Mutating a minibinder against acylphosphatase

The target is acylphosphatase, with the sequence: MSRARAHVVVSGKVQGVYFRSETRDQALALGVTGWIRNRTDGTVEGVFEGDREMVEKLVRWCWQGPPAAEVSNVQVEWQDYTGEFSGFKIAF

The starting minibinder has 87 residues: NKLLIELIELIIALIEIIEEENPEPKLEDLHILFVELKDLKKEVEEDGDSPLNRIMIRIIEEMMKFVKKLMKEVKKEIEEEKRRRER

Co-folded model of the target and the binder:
């Protein structure tokens, strides 16, 4: 069972639609740690850590997002697992 | 000590949210903050009765009142903007 870390940037109509709250709910259900935040350029940025299969599921979910979201792109950079997170937080 | 650090982090978050100019992300942030304040209040109540914990609860309650007031104001801004666009 391999561990993974993904840095993601989600583009589209993704702010003000509760994208971050629903991402946290998904992450907690999958046992994925990390954080997610709004960026000033209108995107949503996050770092997901956990079991590779579960992180991949969370990244796939980001393409869908919550019902009010209109996701145009999900940029993913795979990185080495660090183990630095104990939960999943919304960063401001 | 851990609970106090969490409260300080939420105070900082409120300060940053106040500076947000776009009302829709601002409203979302205020809603998230309100839920986190409510959850923190529950954690402090479960931690027991102490002078520090009583002070933290008072601060949390005042922050929740202020956040609710801000949410009403931002909702009003969003509705006014919608009416301008539809005319």
């Amino acid at each position: 069972m391999s561990r993974a870390r993904a840095h993601v940037v989600v583009s589209g109509k993704v702010q003000g639609v509760y994208f971050r709250s629903e991402t946290r709910d998904q992450a907690l259900a999958l046992g994925v740690t990390g954080w997610i935040r709004n960026r000033t350029d209108g995107t949503v940025e996050g770092v997901f850590e956990g079991d590779r299969e579960m992180v991949e599921k969370l990244v796939r979910w980001c393409w869908q997002g919550p019902p009010a979201a209109e996701v145009s792109n999900v940029q993913v950079e795979w990185q080495d697992y660090t183990g630095e997170f104990s939960g999943f937080k919304i960063a401001f | 000590n851990k609970l106090l650090i969490e409260l300080i982090e939420l105070i900082i978050a409120l300060i940053e949210i106040i500076e947000e100019e776009n009302p829709e992300p601002k409203l979302e942030d205020l809603h998230i903050l309100f839920v986190e304040l409510k959850d923190l209040k529950k954690e402090v109540e479960e931690d027991g009765d102490s002078p520090l914990n009583r002070i933290m609860i008072r601060i949390i309650e005042e922050m929740m009142k202020f956040v609710k007031k801000l949410m009403k104001e931002v909702k009003k801004e969003i509705e006014e903007e919608k009416r301008r666009r539809e005319r």

Every structure and outcome here is computed, so statements about binding describe the quality of a modelled interface and have not been tested by experiment.

What happens when I32->M, L33->G and E36->D are made together in the binder's second helix? The starting design, which is the first template (the best design so far), has no reliable placement on the target, so what these residues touch is unknown.

Prediction: Computed binding goes down, and the template stays. The variant cannot be placed reliably either. Glycine tends to destabilize helices, but this step does not separate the three mutations.

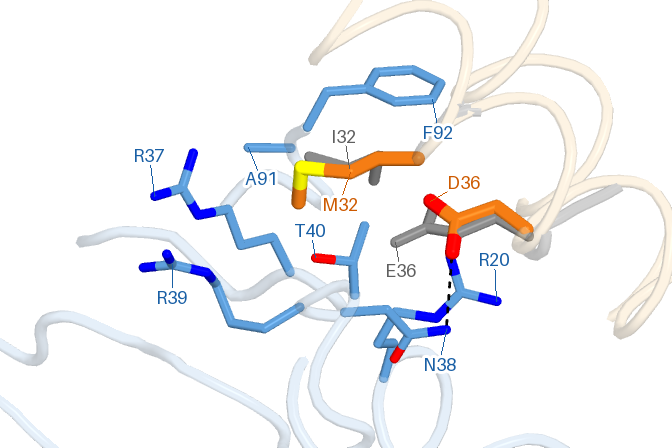
I32->M and E36->D near target R20, N38 and F92, with the old binder laid onto the new pose, old side chains in gray, new ones in orange and target residues in blue. Here and below, any dashes link polar atoms that lie close in one sampled model; some don't hold up in repeat predictions, and the text doesn't count them.

How does I32->L fare alone? It keeps the size of this binder side chain and moves its branch point.

Prediction: It scores about level with the template and is not kept. The binder's position remains uncertain, leaving no contacts to interpret.

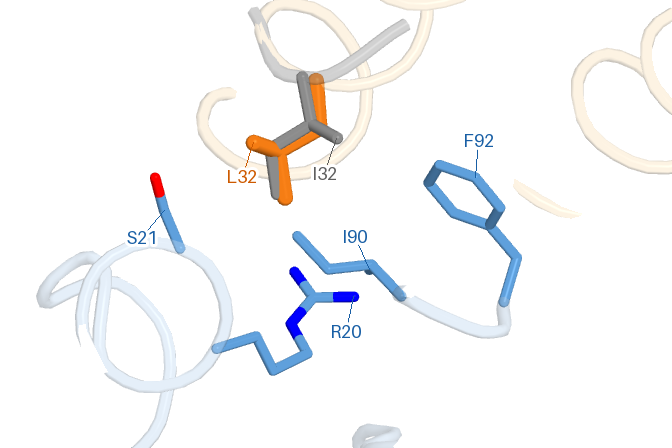
I32->L, shown with target R20, S21, I90 and F92.

What about A13->L in the binder's first helix, with E24->H and E28->V in the second? None of the old residues has a known partner.

Prediction: The variant scores below the template. It adds hydrophobic bulk and removes two negative charges, but without a trustworthy complex the cause stays open.

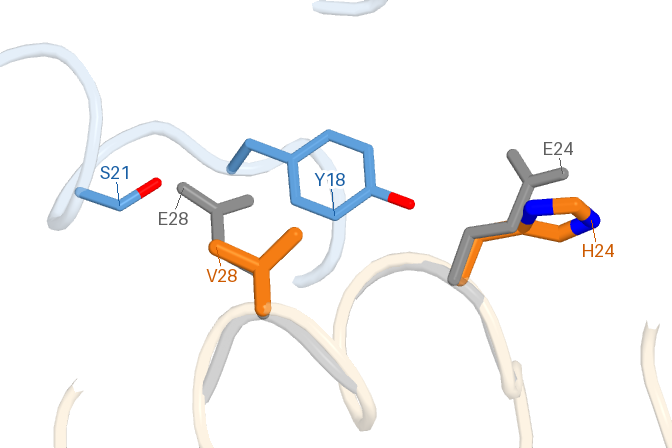
E28->V and E24->H near target Y18 and S21, with the old binder overlaid on the new pose.

Does shortening a binder acid by one carbon, through E28->D, make a difference?

Prediction: The predicted effect is negative, so E28 stays. Neither version settles convincingly on the target, and no contact accounts for the drop.

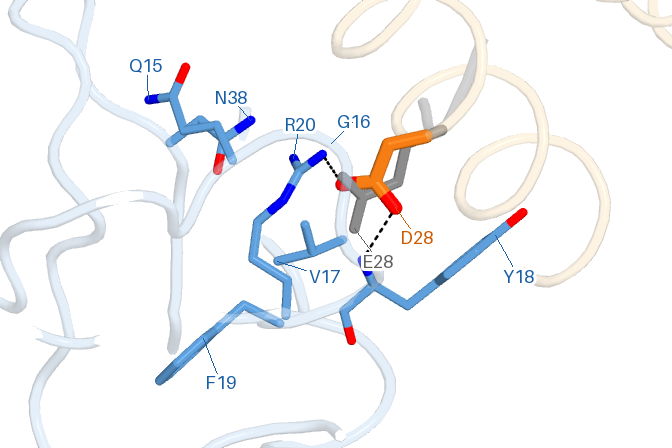
E28->D beside the target stretch from Q15 to R20.

What if the charge at that binder position is reversed with E28->K?

Prediction: Lysine is expected to reduce affinity and is set aside. With the binding mode still unresolved, the loss cannot be traced to any particular repulsion.

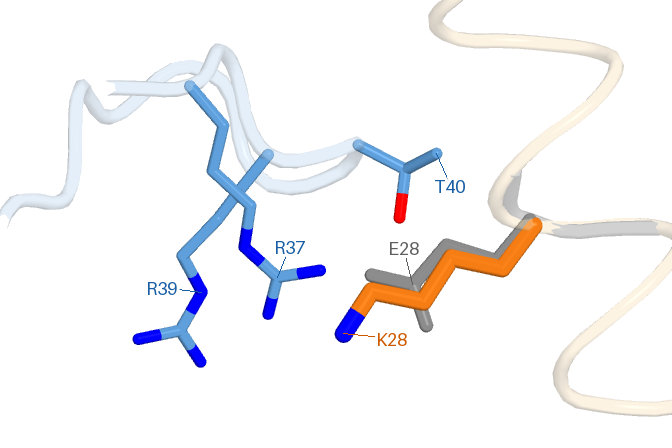
E28->K near target R37, R39 and T40, with the old binder superimposed on the new pose.

How does the binder respond to I17->T, which puts a smaller, polar side chain in its first helix?

Prediction: Computed binding is essentially unchanged, and I17 remains. No dependable docking emerges.

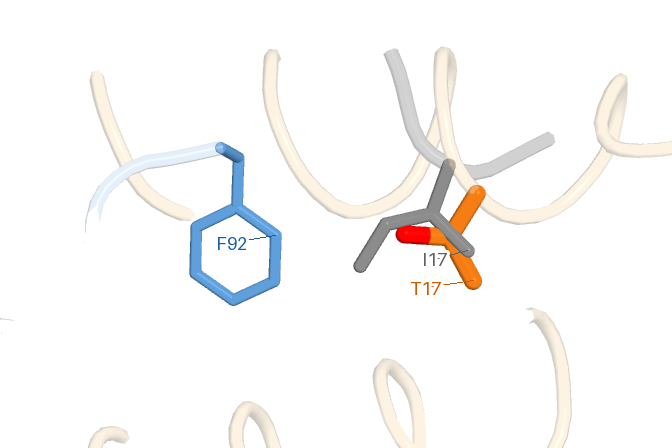
I17->T, drawn with target F92.

What does E9->D do? This step trims an acid in the binder's first helix while preserving its charge.

Prediction: The predicted effect is neutral and the template holds. Neither acid can be assigned a partner on the target.

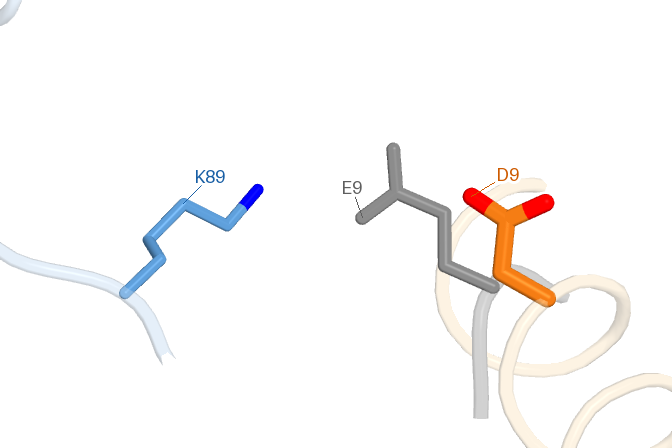
E9->D, shown with target K89.

Does it matter if A13->G removes a methyl group from the same binder helix?

Prediction: The variant scores about the same as the template and is not adopted. Where it sits on the target is still unclear.

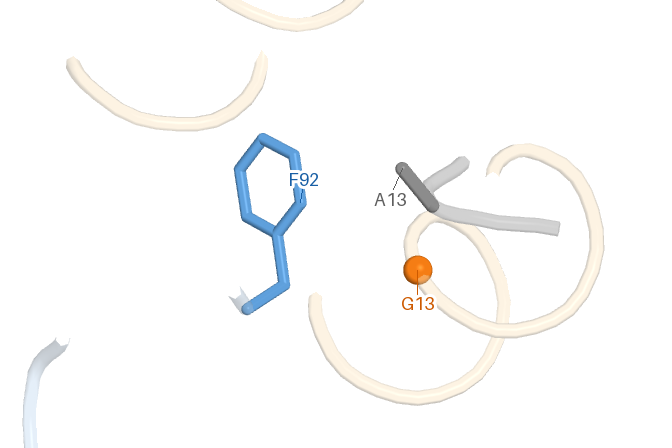
A13->G, with target F92 in view.

What comes of lengthening an acid in the binder's second helix with D29->E?

Prediction: Expected affinity hardly moves, and D29 stays. The extra reach yields no well-defined complex.

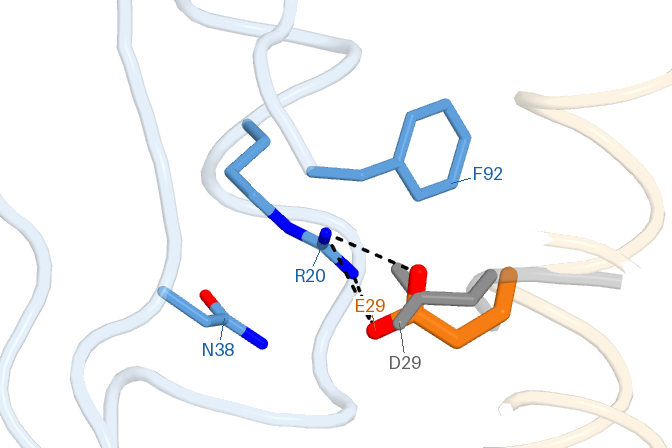
D29->E alongside target R20, N38 and F92.

What if three glutamates of that binder helix become neutral through E24->Y, E28->Q and E36->Q?

Prediction: Computed binding goes down, again without a credible placement. The lost negative charge may matter, but no single mutation can be blamed. The starting sequence is still the template.

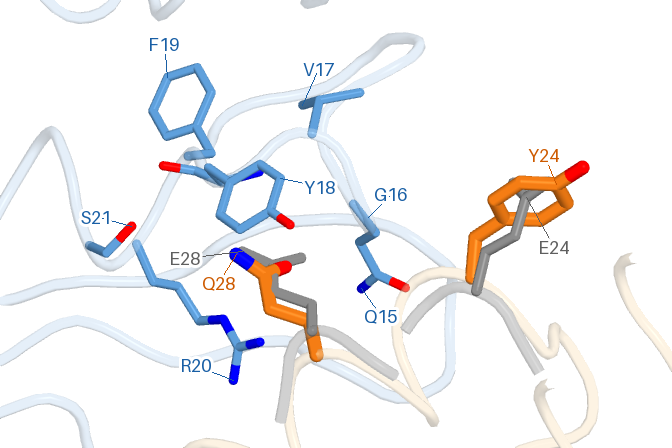
E28->Q and E24->Y beside target residues Q15 through S21.

How does I32->A play out? It cuts a bulky binder side chain, whose contacts in the template are unknown, back to a methyl group.

Prediction: It scores above the template and replaces it. The binder now has a well-defined position, with A32 resting against target I90 and F92. A likely reason is that there is little room here: alanine offers a hydrophobic contact while letting the second helix lie closer than isoleucine or leucine would allow.

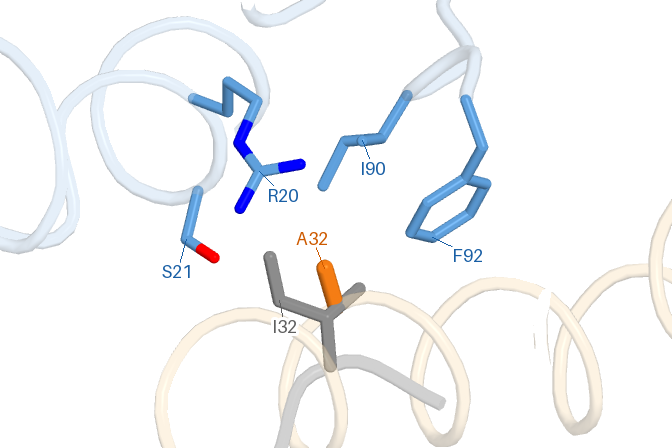
I32->A among target R20, S21, I90 and F92.

With A32 in place, what does E36->N do? Binder E36 lies against target K89 and I90 and hydrogen bonds to the backbone of I90.

Prediction: Computed binding holds about steady, so E36 is retained. N36 keeps both the hydrogen bond and the packing with I90. It no longer touches K89, and binder L10 loses its contact with target F92. A negative charge at position 36 therefore seems dispensable, despite the nearby lysine.

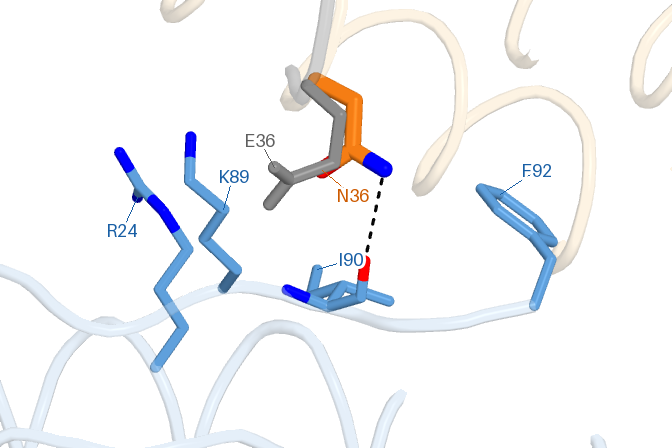
E36->N, shown with target R24, K89, I90 and F92.

What does E28->D do on the A32 template? Binder E28 hydrogen bonds to the backbone of target G16, Y18 and F19, leans on G16 and Y18, and forms a salt bridge with R20.

Prediction: Computed binding goes up sharply, and D28 joins the template. Its backbone hydrogen bonds go to target G16, V17 and Y18, while the packing and the R20 salt bridge persist. Backbone NH groups in a loop can cradle a carboxylate, and the shorter, less flexible aspartate probably fits this cradle more snugly. The same mutation scores below the starting design when I32 is present, which suggests that it helps only once the helix can seat itself.

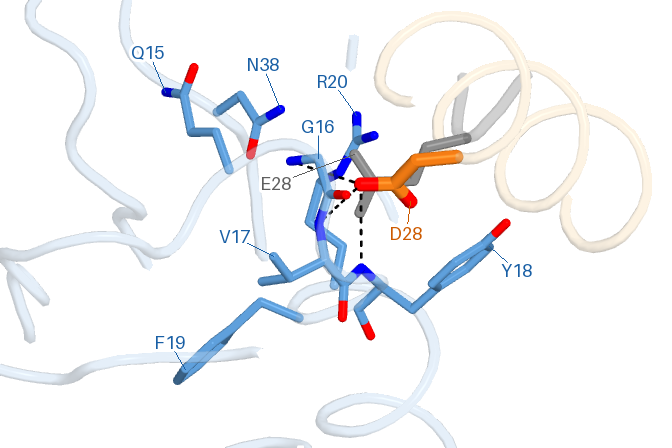
E28->D with target G16, V17, Y18, F19 and R20.

What follows from making the binder's second helix more hydrophobic with E24->F, P25->I and E36->V? Binder E24 and P25 only graze target G16, while E36 contacts target K89 and I90 and hydrogen bonds to the I90 backbone.

Prediction: The predicted effect is positive, and all three mutations are carried forward. F24 and I25 still just brush G16. V36 gives up the hydrogen bond and the K89 contact, and nestles against target I90 and F92. Binder V35 also gains contact with I90, while binder L10 parts from F92. Better hydrophobic packing around I90 is a plausible cause, though replacing proline could also steady the helix, and the step does not isolate either effect.

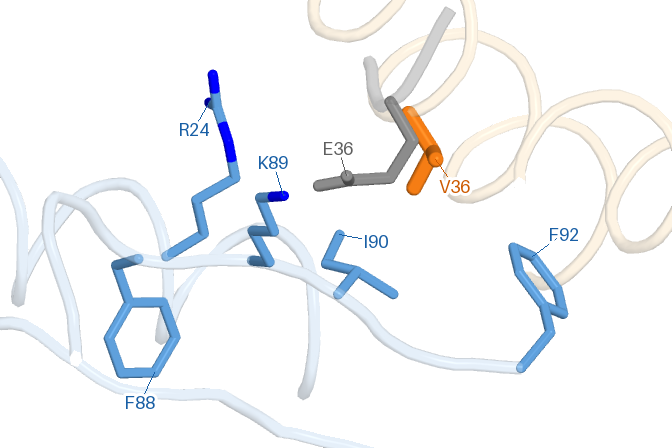
E36->V near target R24, K89, I90 and F92.

How do A32->V, V36->L and K82->R fare together? Binder A32 touches target I90, V36 touches I90 and F92, and K82, in the binder's third helix, has no lasting contact with the target.

Prediction: The combination scores below the template and is dropped. V32 reaches both I90 and F92, L36 retains only F92, and R82 finds no steady partner. Binder V35 loses its packing against target R24 and I90. The larger side chains may prop the helix away from the surface, although their separate shares are unknown.

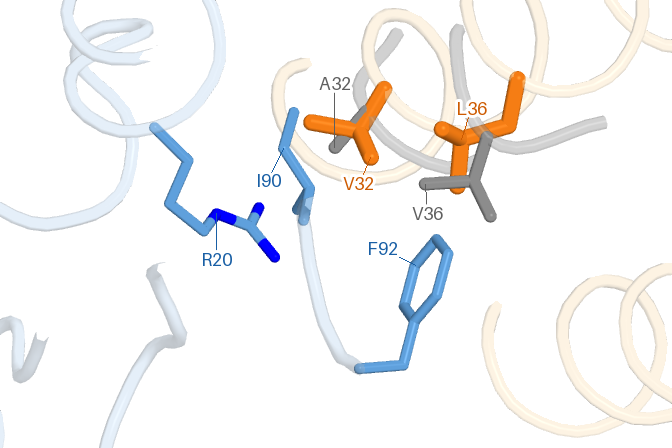
A32->V and V36->L, drawn with target R20, I90 and F92.

What happens if A32->I restores the original binder residue in this template? The alanine sits against target I90.

Prediction: Isoleucine is expected to reduce affinity greatly, so A32 stays. I32 touches target R20, S21, I90 and F92, but binder V35 again separates from target R24 and I90. Here one mutation is enough to cause that loss, supporting the idea that bulk at position 32 acts as a wedge. A residue can gain contacts while the modelled interface as a whole suffers.

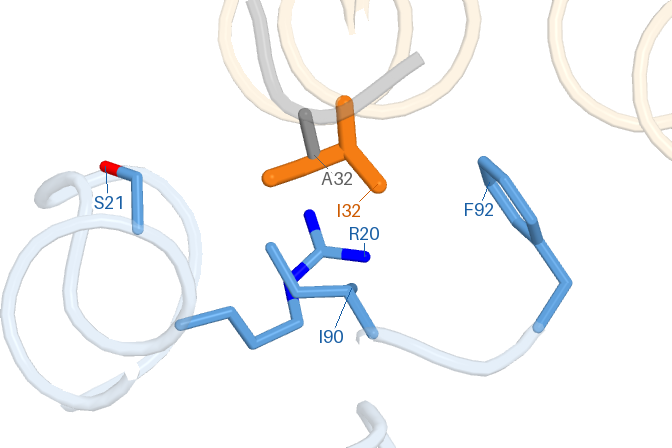
A32->I amid target R20, S21, I90 and F92.

What is the effect of D28->Q, which swaps a short acid for a longer, neutral amide? Binder D28 hydrogen bonds to the backbone of target G16, V17 and Y18, rests on G16 and Y18, and pairs with R20.

Prediction: The variant scores far below the template and is discarded. The binder can no longer be placed with confidence. Glutamine cannot form the salt bridge and probably suits the backbone cradle poorly, which points to D28 as an anchor, although charge and length change together here.

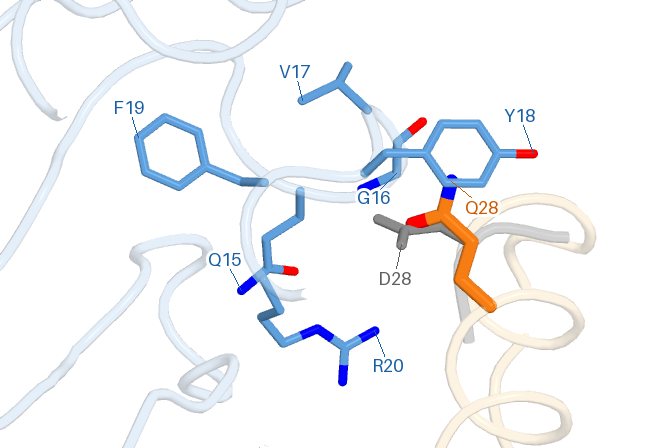
D28->Q next to target residues Q15 through R20.

What if A32->D puts an acid where the binder's alanine meets target I90?

Prediction: Computed binding goes down, and the template is unchanged. D32 forms a salt bridge with target R20 and lies against R20 and I90, while binder V35 loses contact with I90. The new ion pair apparently does not repay the cost of fitting a larger, charged group beside a hydrophobic surface.

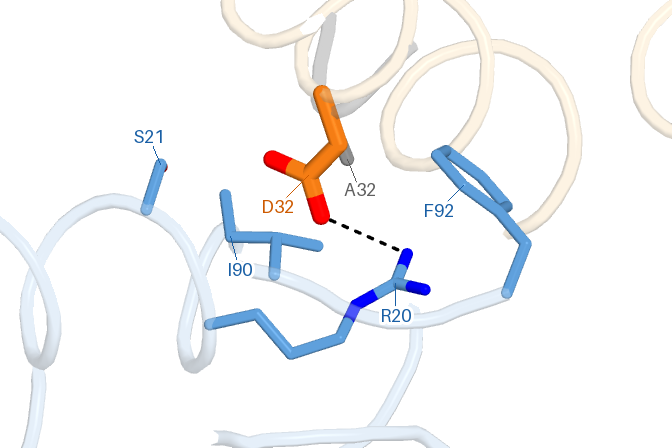
A32->D, shown with target R20, S21, I90 and F92.

The best design overall carries E24->F, P25->I, E28->D, I32->A and E36->V. It scores far above the starting design, and its interface is modelled with confidence. Its sequence is: NKLLIELIELIIALIEIIEEENPFIKLDDLHALFVVLKDLKKEVEEDGDSPLNRIMIRIIEEMMKFVKKLMKEVKKEIEEEKRRRER

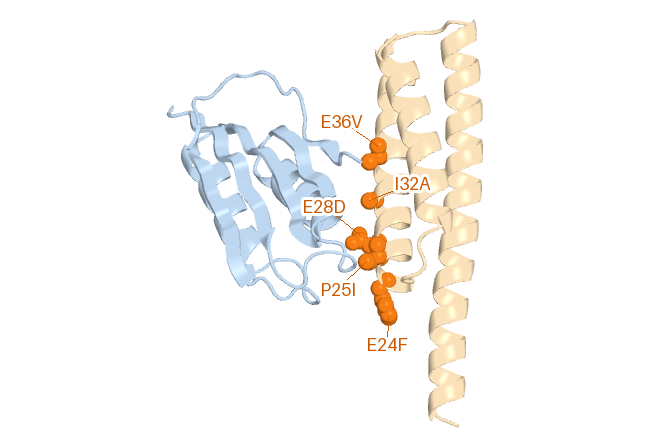
The whole final complex, with the target in pale blue, the binder in pale orange and the side chains that differ from the start as orange spheres.

Against this target, the predictions favor a binder whose second helix carries most of the interface, with a very small side chain at position 32 and a short acid at position 28. A32 fits against target I90. With that alanine in place, D28 engages the backbone of the target's G16 to Y18 loop and the charge of R20. Valine at binder position 36 suits target I90 and F92, though its benefit is seen only together with F24 and I25.

Around this core, binder L27 and H31 meet target Y18, binder A13 and L33 meet target F92, and binder V35 lies against target R24 and I90. Binder acids complement the target's positive charges: D29 pairs with R20, D39 with R24, and E6 and E43 with K89. These supporting contacts appear in the final model, but none of those binder positions is varied on a well-placed template.

The predictions argue against bulk or an acid at position 32, even when it adds contacts, and against trading the aspartate at 28 for a longer or neutral side chain once the helix is seated. They favor keeping that aspartate in the target loop, with compact hydrophobic residues at 32, 35 and 36 close against target I90.